Target, an N-acetyltransferase from Kocuria: MTQNPEISLQHNAERNAIELFDGDQKIGEVDYLEAHTPDGAAAWNMVHTGVRPQHRNRGLASQLVRFAMETAREHDRKVIPSCPYIQVWLRKNPDYQDLTS
Starting antibody, heavy-chain and light-chain variable domains: VH: DVQLQESGPSLVKPSQTLSLTCSVTGDSITKGFWSWIRKFPGNRLEYMGYVKSEWGTYYNPSLKSRISITRDTSKNQYYLDLNSVTTEDTATYYCANMNYFYWGQGTLVTVSA VL: DIVLTQSPATLSVTPGNSVSLSCRASQSILNFLHWYQQKSHESPRLLIKFANTLHSGIPSRFSGSGSGTDFTLSINSVETEDFGMYFCQQNLQLPFTFGGGTKLEIK

Here is the predicted structure of the unmutated complex.
Amino acid sequence: MTQNPEISLQHNAERNAIELFDGDQKIGEVDYLEAHTPDGAAAWNMVHTGVRPQHRNRGLASQLVRFAMETAREHDRKVIPSCPYIQVWLRKNPDYQDLTS
Amino acid sequence: DVQLQESGPSLVKPSQTLSLTCSVTGDSITKGFWSWIRKFPGNRLEYMGYVKSEWGTYYNPSLKSRISITRDTSKNQYYLDLNSVTTEDTATYYCANMNYFYWGQGTLVTVSA
Amino acid sequence: DIVLTQSPATLSVTPGNSVSLSCRASQSILNFLHWYQQKSHESPRLLIKFANTLHSGIPSRFSGSGSGTDFTLSINSVETEDFGMYFCQQNLQLPFTFGGGTKLEIK
Repeated sequence: MTQNPEISLQHNAERNAIELFDGDQKIGEVDYLEAHTPDGAAAWNMVHTGVRPQHRNRGLASQLVRFAMETAREHDRKVIPSCPYIQVWLRKNPDYQDLTS
Repeated sequence: DVQLQESGPSLVKPSQTLSLTCSVTGDSITKGFWSWIRKFPGNRLEYMGYVKSEWGTYYNPSLKSRISITRDTSKNQYYLDLNSVTTEDTATYYCANMNYFYWGQGTLVTVSA
Repeated sequence: DIVLTQSPATLSVTPGNSVSLSCRASQSILNFLHWYQQKSHESPRLLIKFANTLHSGIPSRFSGSGSGTDFTLSINSVETEDFGMYFCQQNLQLPFTFGGGTKLEIK
């Protein structure tokens, strides 16, 4: 999965979250709300991205957001990028901008 | 049916910590977003924050480091702690789930000397 | 923060007449606007979600419209149980925010 065997990512549909783990310890997540676009397409409103402070500066937030985008795509969901970090991330990662329209 | 019920003191003195409990029945607090919202005199509502997990919290920046929202999954309860209260914190406090639009009945907390 | 401005602050109406309440957002919130009713000493009651979707169990005399920045709650043929406070709320961006409310009162 990853280059670091302790880092893992999972989708927790019951918690409306993409979760980031270091071993068994949750250290971050993307929080979303179920929504729909104005045109009626199913969407995830990604409202918050958080990584535990001591785990920041390791590129983990970017990995977390990428996984969240791939997971939304797998579930045929558009993405409403309400979180400022995700907005900036999408500008730097244009291959995922199709999810926002 | 899902029910949310606030409990805690109705009177708190300035500089103390306001502590409230939300008891949830009919759904597990391990799922979704569990929020606190308050309504001031004069009908202004303020979203205070949510808890989803130990590391999945959000706090309104207007409350800065004064707020803490925690949970106890074994009791199916979540909690509000608001530190260093002033009379400006007098409000009706609601627990809520903003995913499914559930609201508690609200509890009035007065901050007064 | 996204500011929601409700108008009018107070609306006096004779039962049987129809009214419209306004909510304006400081920036586009798409259709992420919800309407609540709140009577004295009660919790908020969801009426309309996502601008125009009537919540289960809410009478069809309530309807919502608008998108972007301008939203309207309409009550066709106001009944005596409809008097109270009405709030709009956005859940597009954190912190979620509420309008200042419109008081609907008997004329």

Where does the antibody sit? It covers a mostly stranded surface of the target. The heavy-chain reaches target E14 and R15 on a helix, the strand stretch K26 to E29, and D31 to L33. The light-chain covers target A35, N45, V47, I80 and S82. At the start, heavy-chain K52 forms a salt bridge with target D31, heavy-chain F33 lies against target D31, Y32 and L33, and light-chain F32 rests on target A35, N45 and I80. Residues are numbered sequentially along each chain.

How are the changes judged? Structures and outcomes alike are computed, not measured: a model predicts each interface and scores it. Each step is compared with the parent, the best design so far.

What happens when both chains change an aromatic residue at once, with heavy-chain F33L + light-chain F32Y? The predicted effect is strongly negative, and the parent stays as it is. Heavy-chain F33 covers target D31, Y32 and L33, while light-chain F32 covers target A35, N45 and I80. With both mutations, the model no longer places either new side chain reliably on the target. Leucine gives up an aromatic ring and tyrosine adds a hydroxyl, but the pair cannot show which change matters more.

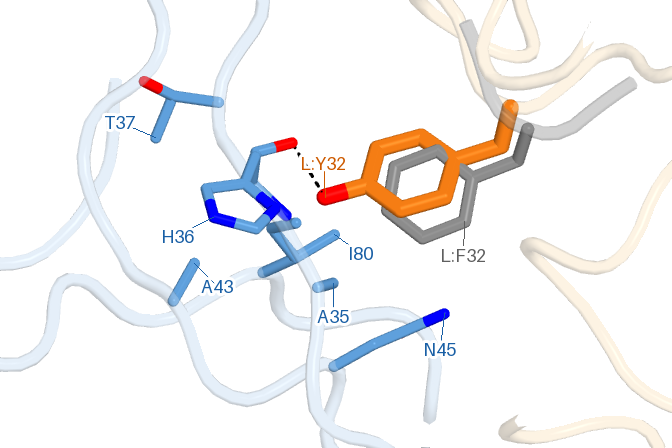
Light-chain F32Y near target A35, N45 and I80, with the old side chain gray, the new one orange and the target's residues blue. The close-ups each come from a single predicted structure, whose polar contacts are dashed; the discussion ignores those that don't recur across predictions.

What if the same two positions take aliphatic residues, as heavy-chain F33I + light-chain F32L? Here the predicted effect is positive, and both mutations join the parent. Heavy-chain I33 keeps only target L33 from the old phenylalanine contacts, and light-chain L32 makes only slight contact with target A35, H36, N45 and I80. Nearby, the side chain of light-chain N31 now hydrogen-bonds to the backbone of target H36, and light-chain F50 rests on target A35. The smaller side chains may let these neighbors settle better, though the two contributions stay entangled.

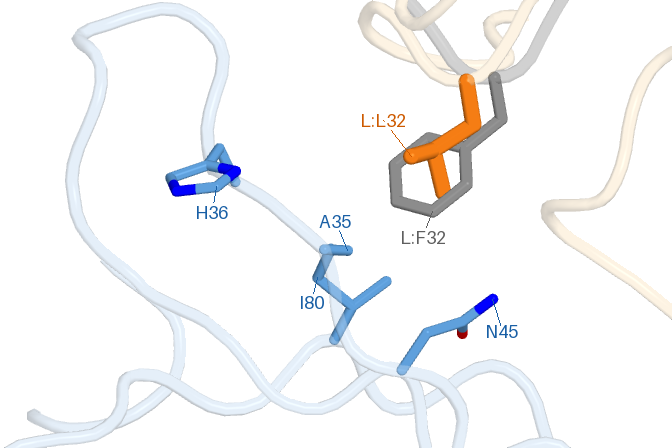
Light-chain F32L beside target A35, H36, N45 and I80.

Does the large aromatic residue at heavy-chain position 55 suit the target's K26 to E29 strand better than a small aliphatic one? The step is heavy-chain W55V, and its predicted effect is positive, so valine is carried forward. The tryptophan touches target I27, G28, E29, G50, V51 and R52; valine keeps I27, G28, E29 and R52 and adds K26. Elsewhere, heavy-chain Y50 now lies against target D31, heavy-chain Y58 meets target H48, and the backbone of heavy-chain T57 hydrogen-bonds to H48. A likely reason is size: the smaller residue still covers the strand while its neighbors make fuller contact.

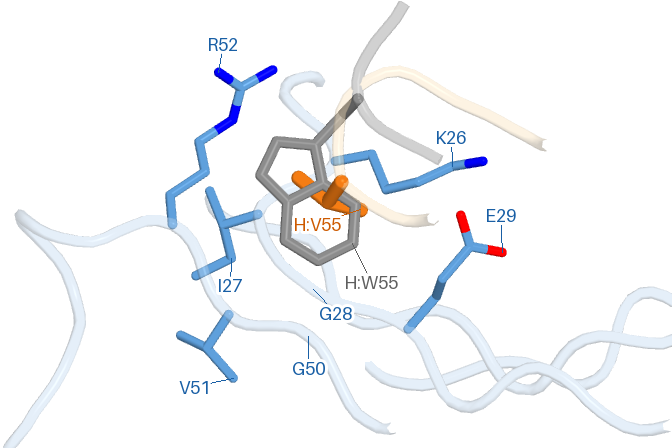
Heavy-chain W55V against target K26, I27, G28, E29 and R52.

Can a polar residue replace the leucine at light-chain position 32, near target I80? For light-chain L32N, the predicted effect is positive, and asparagine enters the parent. The leucine rests on target I80, whereas the asparagine only grazes A35 and I80. Light-chain L92 picks up contact with target S82, but heavy-chain K52 loses its packing against target R15 and light-chain F96 loses target V47. These contacts do not explain the gain. They do suggest that a large greasy side chain is not required here.

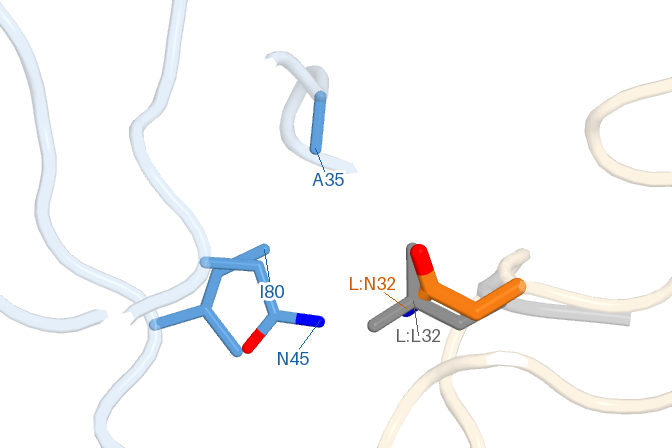
Light-chain L32N near target A35, N45 and I80.

Do two other greasy light-chain positions accept polar residues, as in light-chain F50N + L92Q? Together they give a strongly negative predicted effect, so the parent is kept. Light-chain F50 covers target A35 and H36, but N50 has only a slight contact with H36. At position 92 the backbone hydrogen bonds to target N45 and S82 survive, while the side-chain packing on S82 goes. The bond from light-chain N31 to target H36 also disappears, and a new backbone bond from heavy-chain G56 to target E29 does not compensate. Loss of nonpolar contact is a plausible cause, with the blame unassigned between the two.

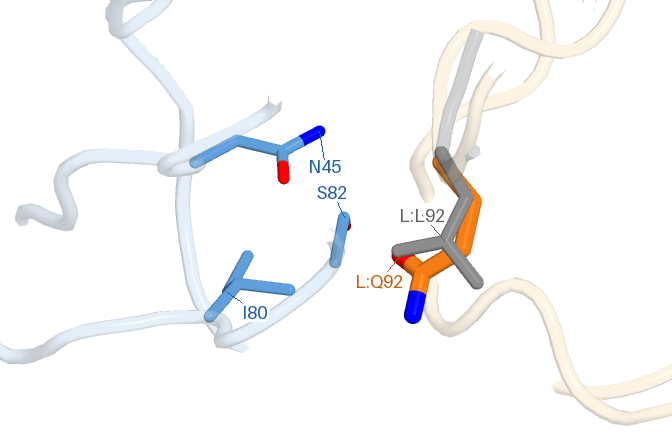
Light-chain L92Q beside target N45, I80 and S82.

What does a return to phenylalanine do when it comes with a greasier neighbor, as heavy-chain I33F + T57I? The predicted effect is positive, and both mutations are carried forward. Heavy-chain I33 meets only target L33; F33 spreads over target D31, Y32, L33 and V47. Heavy-chain I57 makes a backbone hydrogen bond to target H48, where T57 had only a slight contact. Heavy-chain K52 also gains target N16, heavy-chain E54 gains target K26, and light-chain F96 regains target L33. The broader aromatic surface at position 33 probably helps, but T57I may share the credit.

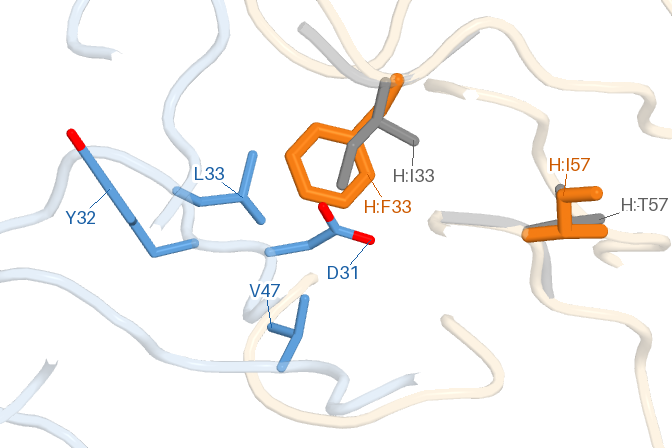
Heavy-chain I33F + T57I, with target D31, Y32, L33 and V47.

Does tryptophan fare differently at heavy-chain position 55 in this newer parent, when paired with an added negative charge as heavy-chain V55W + light-chain N91D? The predicted effect is strongly negative, and neither mutation is kept. Heavy-chain W55 gains a side-chain hydrogen bond to the backbone of target K26 and reaches V51 and P53, but gives up E29. Heavy-chain K52 loses target N16, and heavy-chain E54 loses target K26. Light-chain D91 keeps the asparagine's contacts with target L33 and N45, so contacts alone do not reveal what its charge does. This step cannot divide the loss between the chains.

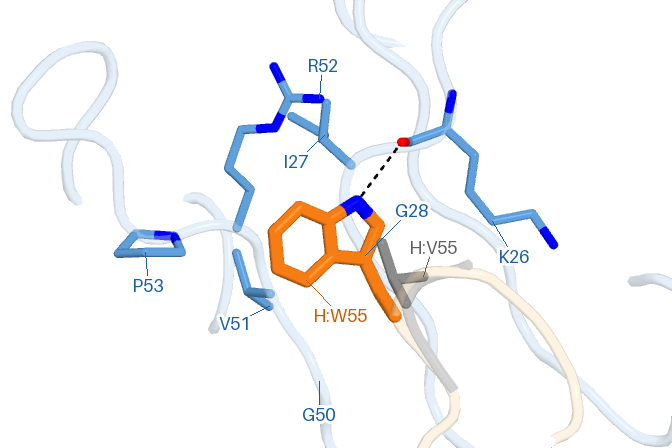
Heavy-chain V55W near target K26, I27, G28, V51, R52 and P53.

Can a small hydroxyl side chain at heavy-chain position 56 make use of the nearby acidic residues, target E29 and D31? With heavy-chain G56S, the predicted effect is negative, and glycine remains. The glycine makes only slight contact with both acids. Serine rests on E29 and hydrogen-bonds to D31, and heavy-chain K52 forms a salt bridge with E29. Meanwhile, heavy-chain Y50 loses both its hydrogen bond to D31 and its packing there. Even a small added side chain may disturb this tight patch, although the contact changes do not settle why the total falls.

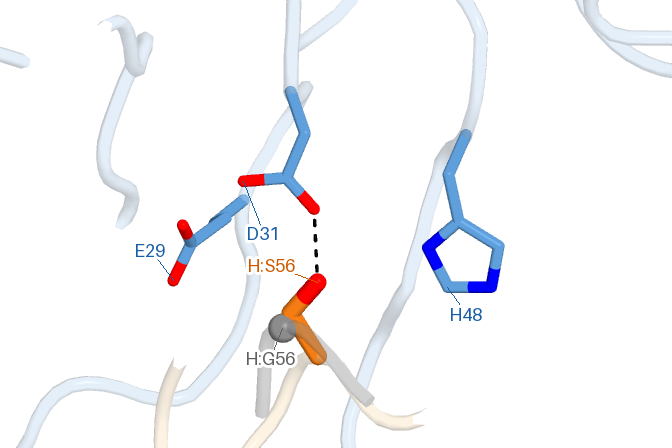
Heavy-chain G56S beside target E29, D31 and H48.

Must heavy-chain position 33 be aromatic, or will a flexible, nonpolar methionine do? Heavy-chain F33M has a neutral predicted effect, about level with the parent, which keeps phenylalanine. Methionine holds on to target L33 and V47 but loses D31 and Y32, and heavy-chain K52 loses target N16. Because both side chains are large and nonpolar, they may cover the central L33 and V47 patch about equally well.

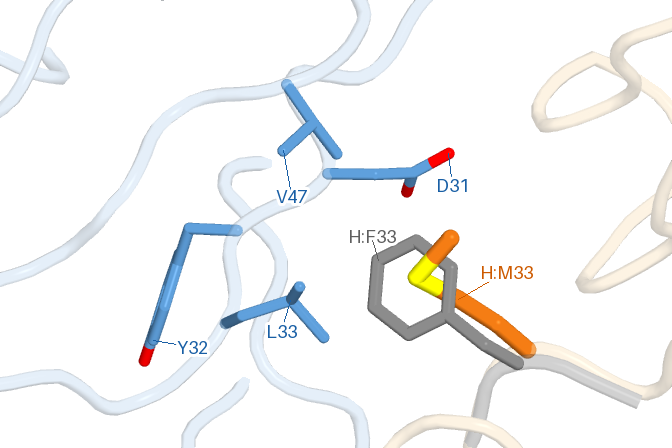
Heavy-chain F33M over target D31, Y32, L33 and V47.

If light-chain position 92 binds mainly through its backbone, does its side chain matter? Light-chain L92S tests this alone, and the predicted effect is negative; leucine stays. Both residues make the same backbone hydrogen bonds to target N45 and S82, so those bonds cannot account for the drop. The likelier reason is the exchange of a greasy side chain for a smaller, polar one.

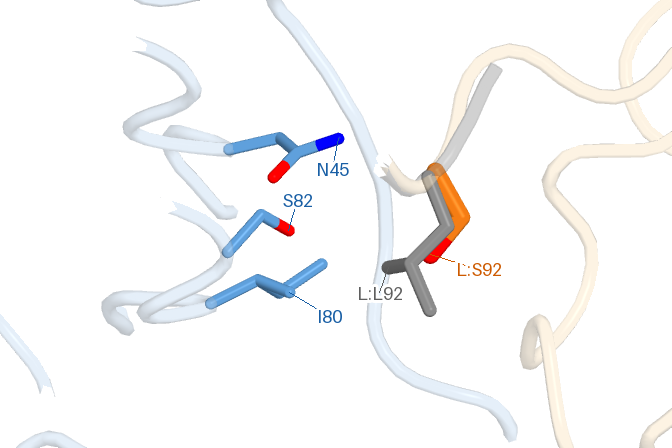
Light-chain L92S near target N45, I80 and S82.

What does tryptophan do at heavy-chain position 55 without any light-chain change? For heavy-chain V55W alone, the predicted effect is negative, and valine is retained. The tryptophan again hydrogen-bonds to the backbone of target K26 and touches V51 and P53, while target E29 drops out of its contacts. Heavy-chain K52 loses target N16, and heavy-chain E54 loses target K26. Its bulk probably costs more in neighboring contacts than it adds. The earlier pairing with light-chain N91D fares worse still, which hints that the added negative charge is also unhelpful.

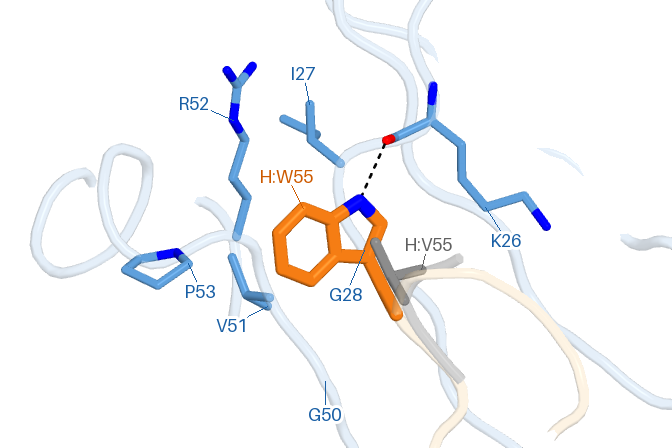
Heavy-chain V55W against target K26, I27, G28, V51, R52 and P53.

How much depends on heavy-chain Y50, which both hydrogen-bonds to and lies against target D31? Heavy-chain Y50H comes out neutral in predicted effect, and the parent keeps tyrosine. Histidine has no steady contact with the target, yet the overall prediction hardly moves. The tyrosine's contact with D31 therefore seems dispensable, perhaps because heavy-chain K52 still offers that acid an opposite charge.

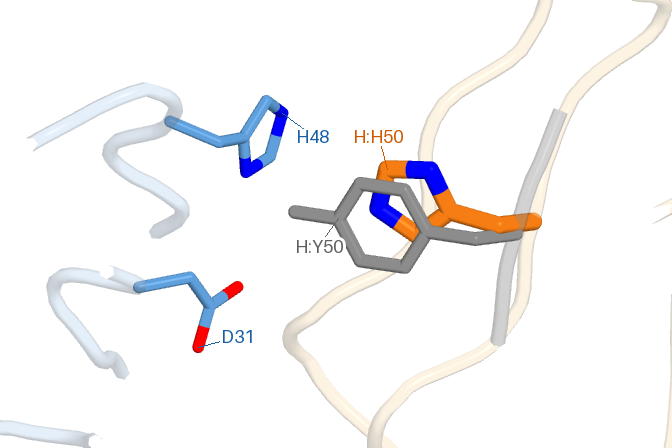
Heavy-chain Y50H near target D31 and H48.

Do a hydroxyl on one aromatic ring and a larger ring elsewhere add useful contact, as heavy-chain F33Y + light-chain L92W? The predicted effect is strongly negative, leaving the parent in place. Heavy-chain Y33 keeps all of the phenylalanine's packing and adds a side-chain hydrogen bond to the backbone of target Y32. Light-chain W92 keeps the backbone bonds to target N45 and S82 and also touches I80. Against that, heavy-chain K52 loses target N16 and heavy-chain E54 loses target K26. These modest losses do not explain so large a drop, and the pair leaves its source open.

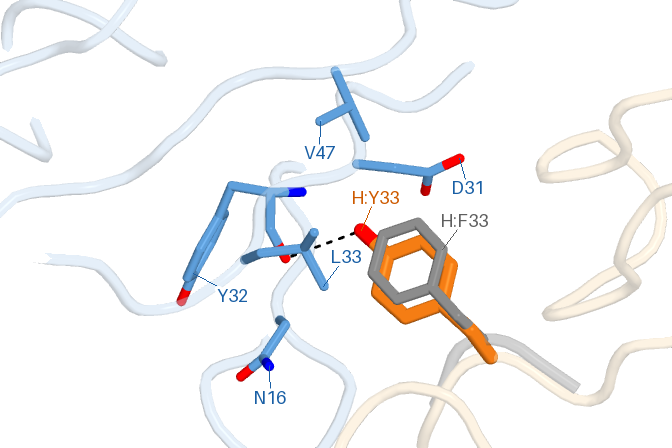
Heavy-chain F33Y beside target N16, D31, Y32, L33 and V47.

Can larger side chains fill the heavy-chain loop over target R15 and E29, as heavy-chain S53Y + G56R? Their joint predicted effect is strongly negative, and the parent is unchanged. Heavy-chain S53 hydrogen-bonds to target E29; Y53 turns to R15 instead, while R56 rests on E29. Heavy-chain K52 moves its packing from N16 to R15, heavy-chain Y50 loses its packing on D31, and V55 loses I27. New contacts at target E14 and L33 do not rescue the design. Crowding by two bulky residues is a reasonable inference, but neither is isolated.

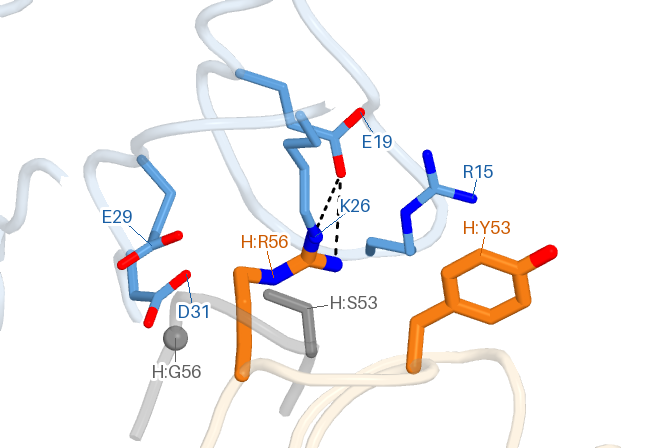
Heavy-chain G56R + S53Y near target R15, K26, E29 and D31.

What happens if the heavy-chain lysine facing target D31 becomes histidine while a light-chain leucine becomes lysine, as heavy-chain K52H + light-chain L94K? The predicted effect is strongly negative, so both original residues stay. Heavy-chain H52 keeps a hydrogen bond to the backbone of target R15 but loses the one to N16 and the salt bridge with D31. Light-chain K94 exchanges packing on target V47 for a hydrogen bond to its backbone. Loss of the firm positive charge opposite D31 likely hurts, though L94K may contribute too.

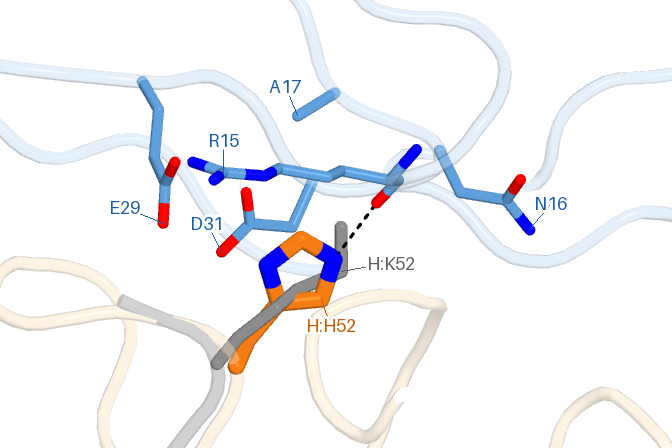
Heavy-chain K52H around target R15, N16, E29 and D31.

Which design is best overall? It is the parent formed at the heavy-chain I33F + T57I step. Relative to the start, it carries heavy-chain W55V + T57I and light-chain F32N, with heavy-chain F33 restored. Its predicted effect against the start is strongly positive, and its modelled interface is confident.
Best design, heavy-chain and light-chain variable domains: VH: DVQLQESGPSLVKPSQTLSLTCSVTGDSITKGFWSWIRKFPGNRLEYMGYVKSEVGIYYNPSLKSRISITRDTSKNQYYLDLNSVTTEDTATYYCANMNYFYWGQGTLVTVSA VL: DIVLTQSPATLSVTPGNSVSLSCRASQSILNNLHWYQQKSHESPRLLIKFANTLHSGIPSRFSGSGSGTDFTLSINSVETEDFGMYFCQQNLQLPFTFGGGTKLEIK

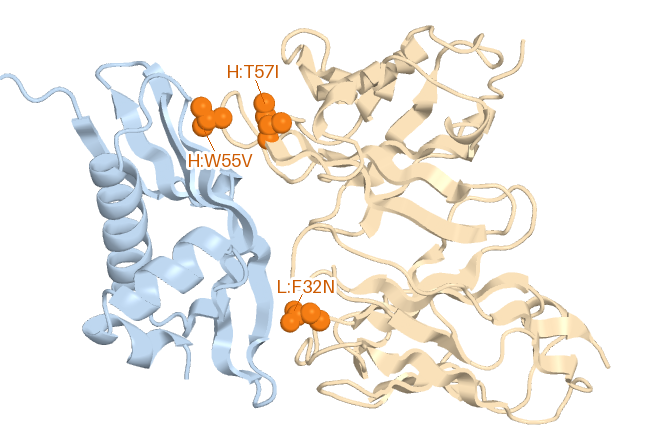
The whole final complex, with the target pale blue, the antibody pale orange, and the side chains that differ from the start shown as orange spheres.

What, then, does this target want from a binder? The predictions favor a large nonpolar residue at heavy-chain position 33, over target L33 and V47: phenylalanine and methionine score about alike, while tyrosine and leucine appear only in failing pairs. They favor compact valine at heavy-chain position 55, along target K26 to E29, and disfavor tryptophan there. Glycine suits heavy-chain position 56, since serine alone is unfavorable and arginine fails in a pair.

Lysine at heavy-chain position 52 offers the positive charge that target D31 appears to want, though its replacement is tested only alongside another mutation. Heavy-chain position 50 looks more forgiving.

On the light-chain, leucine at position 92 is favored over serine, even though the backbone bonds to target N45 and S82 survive the exchange. Phenylalanine at position 50 and leucine at position 94 give nonpolar cover to target A35 and V47; polar or charged replacements fail there, but only in pairs. Light-chain position 32 is different, because asparagine is favored over leucine near target I80. The broad advice is to keep greasy contacts over the center, keep a positive charge facing D31, and avoid adding bulk to the heavy-chain loop at positions 55 and 56, even when it brings new contacts.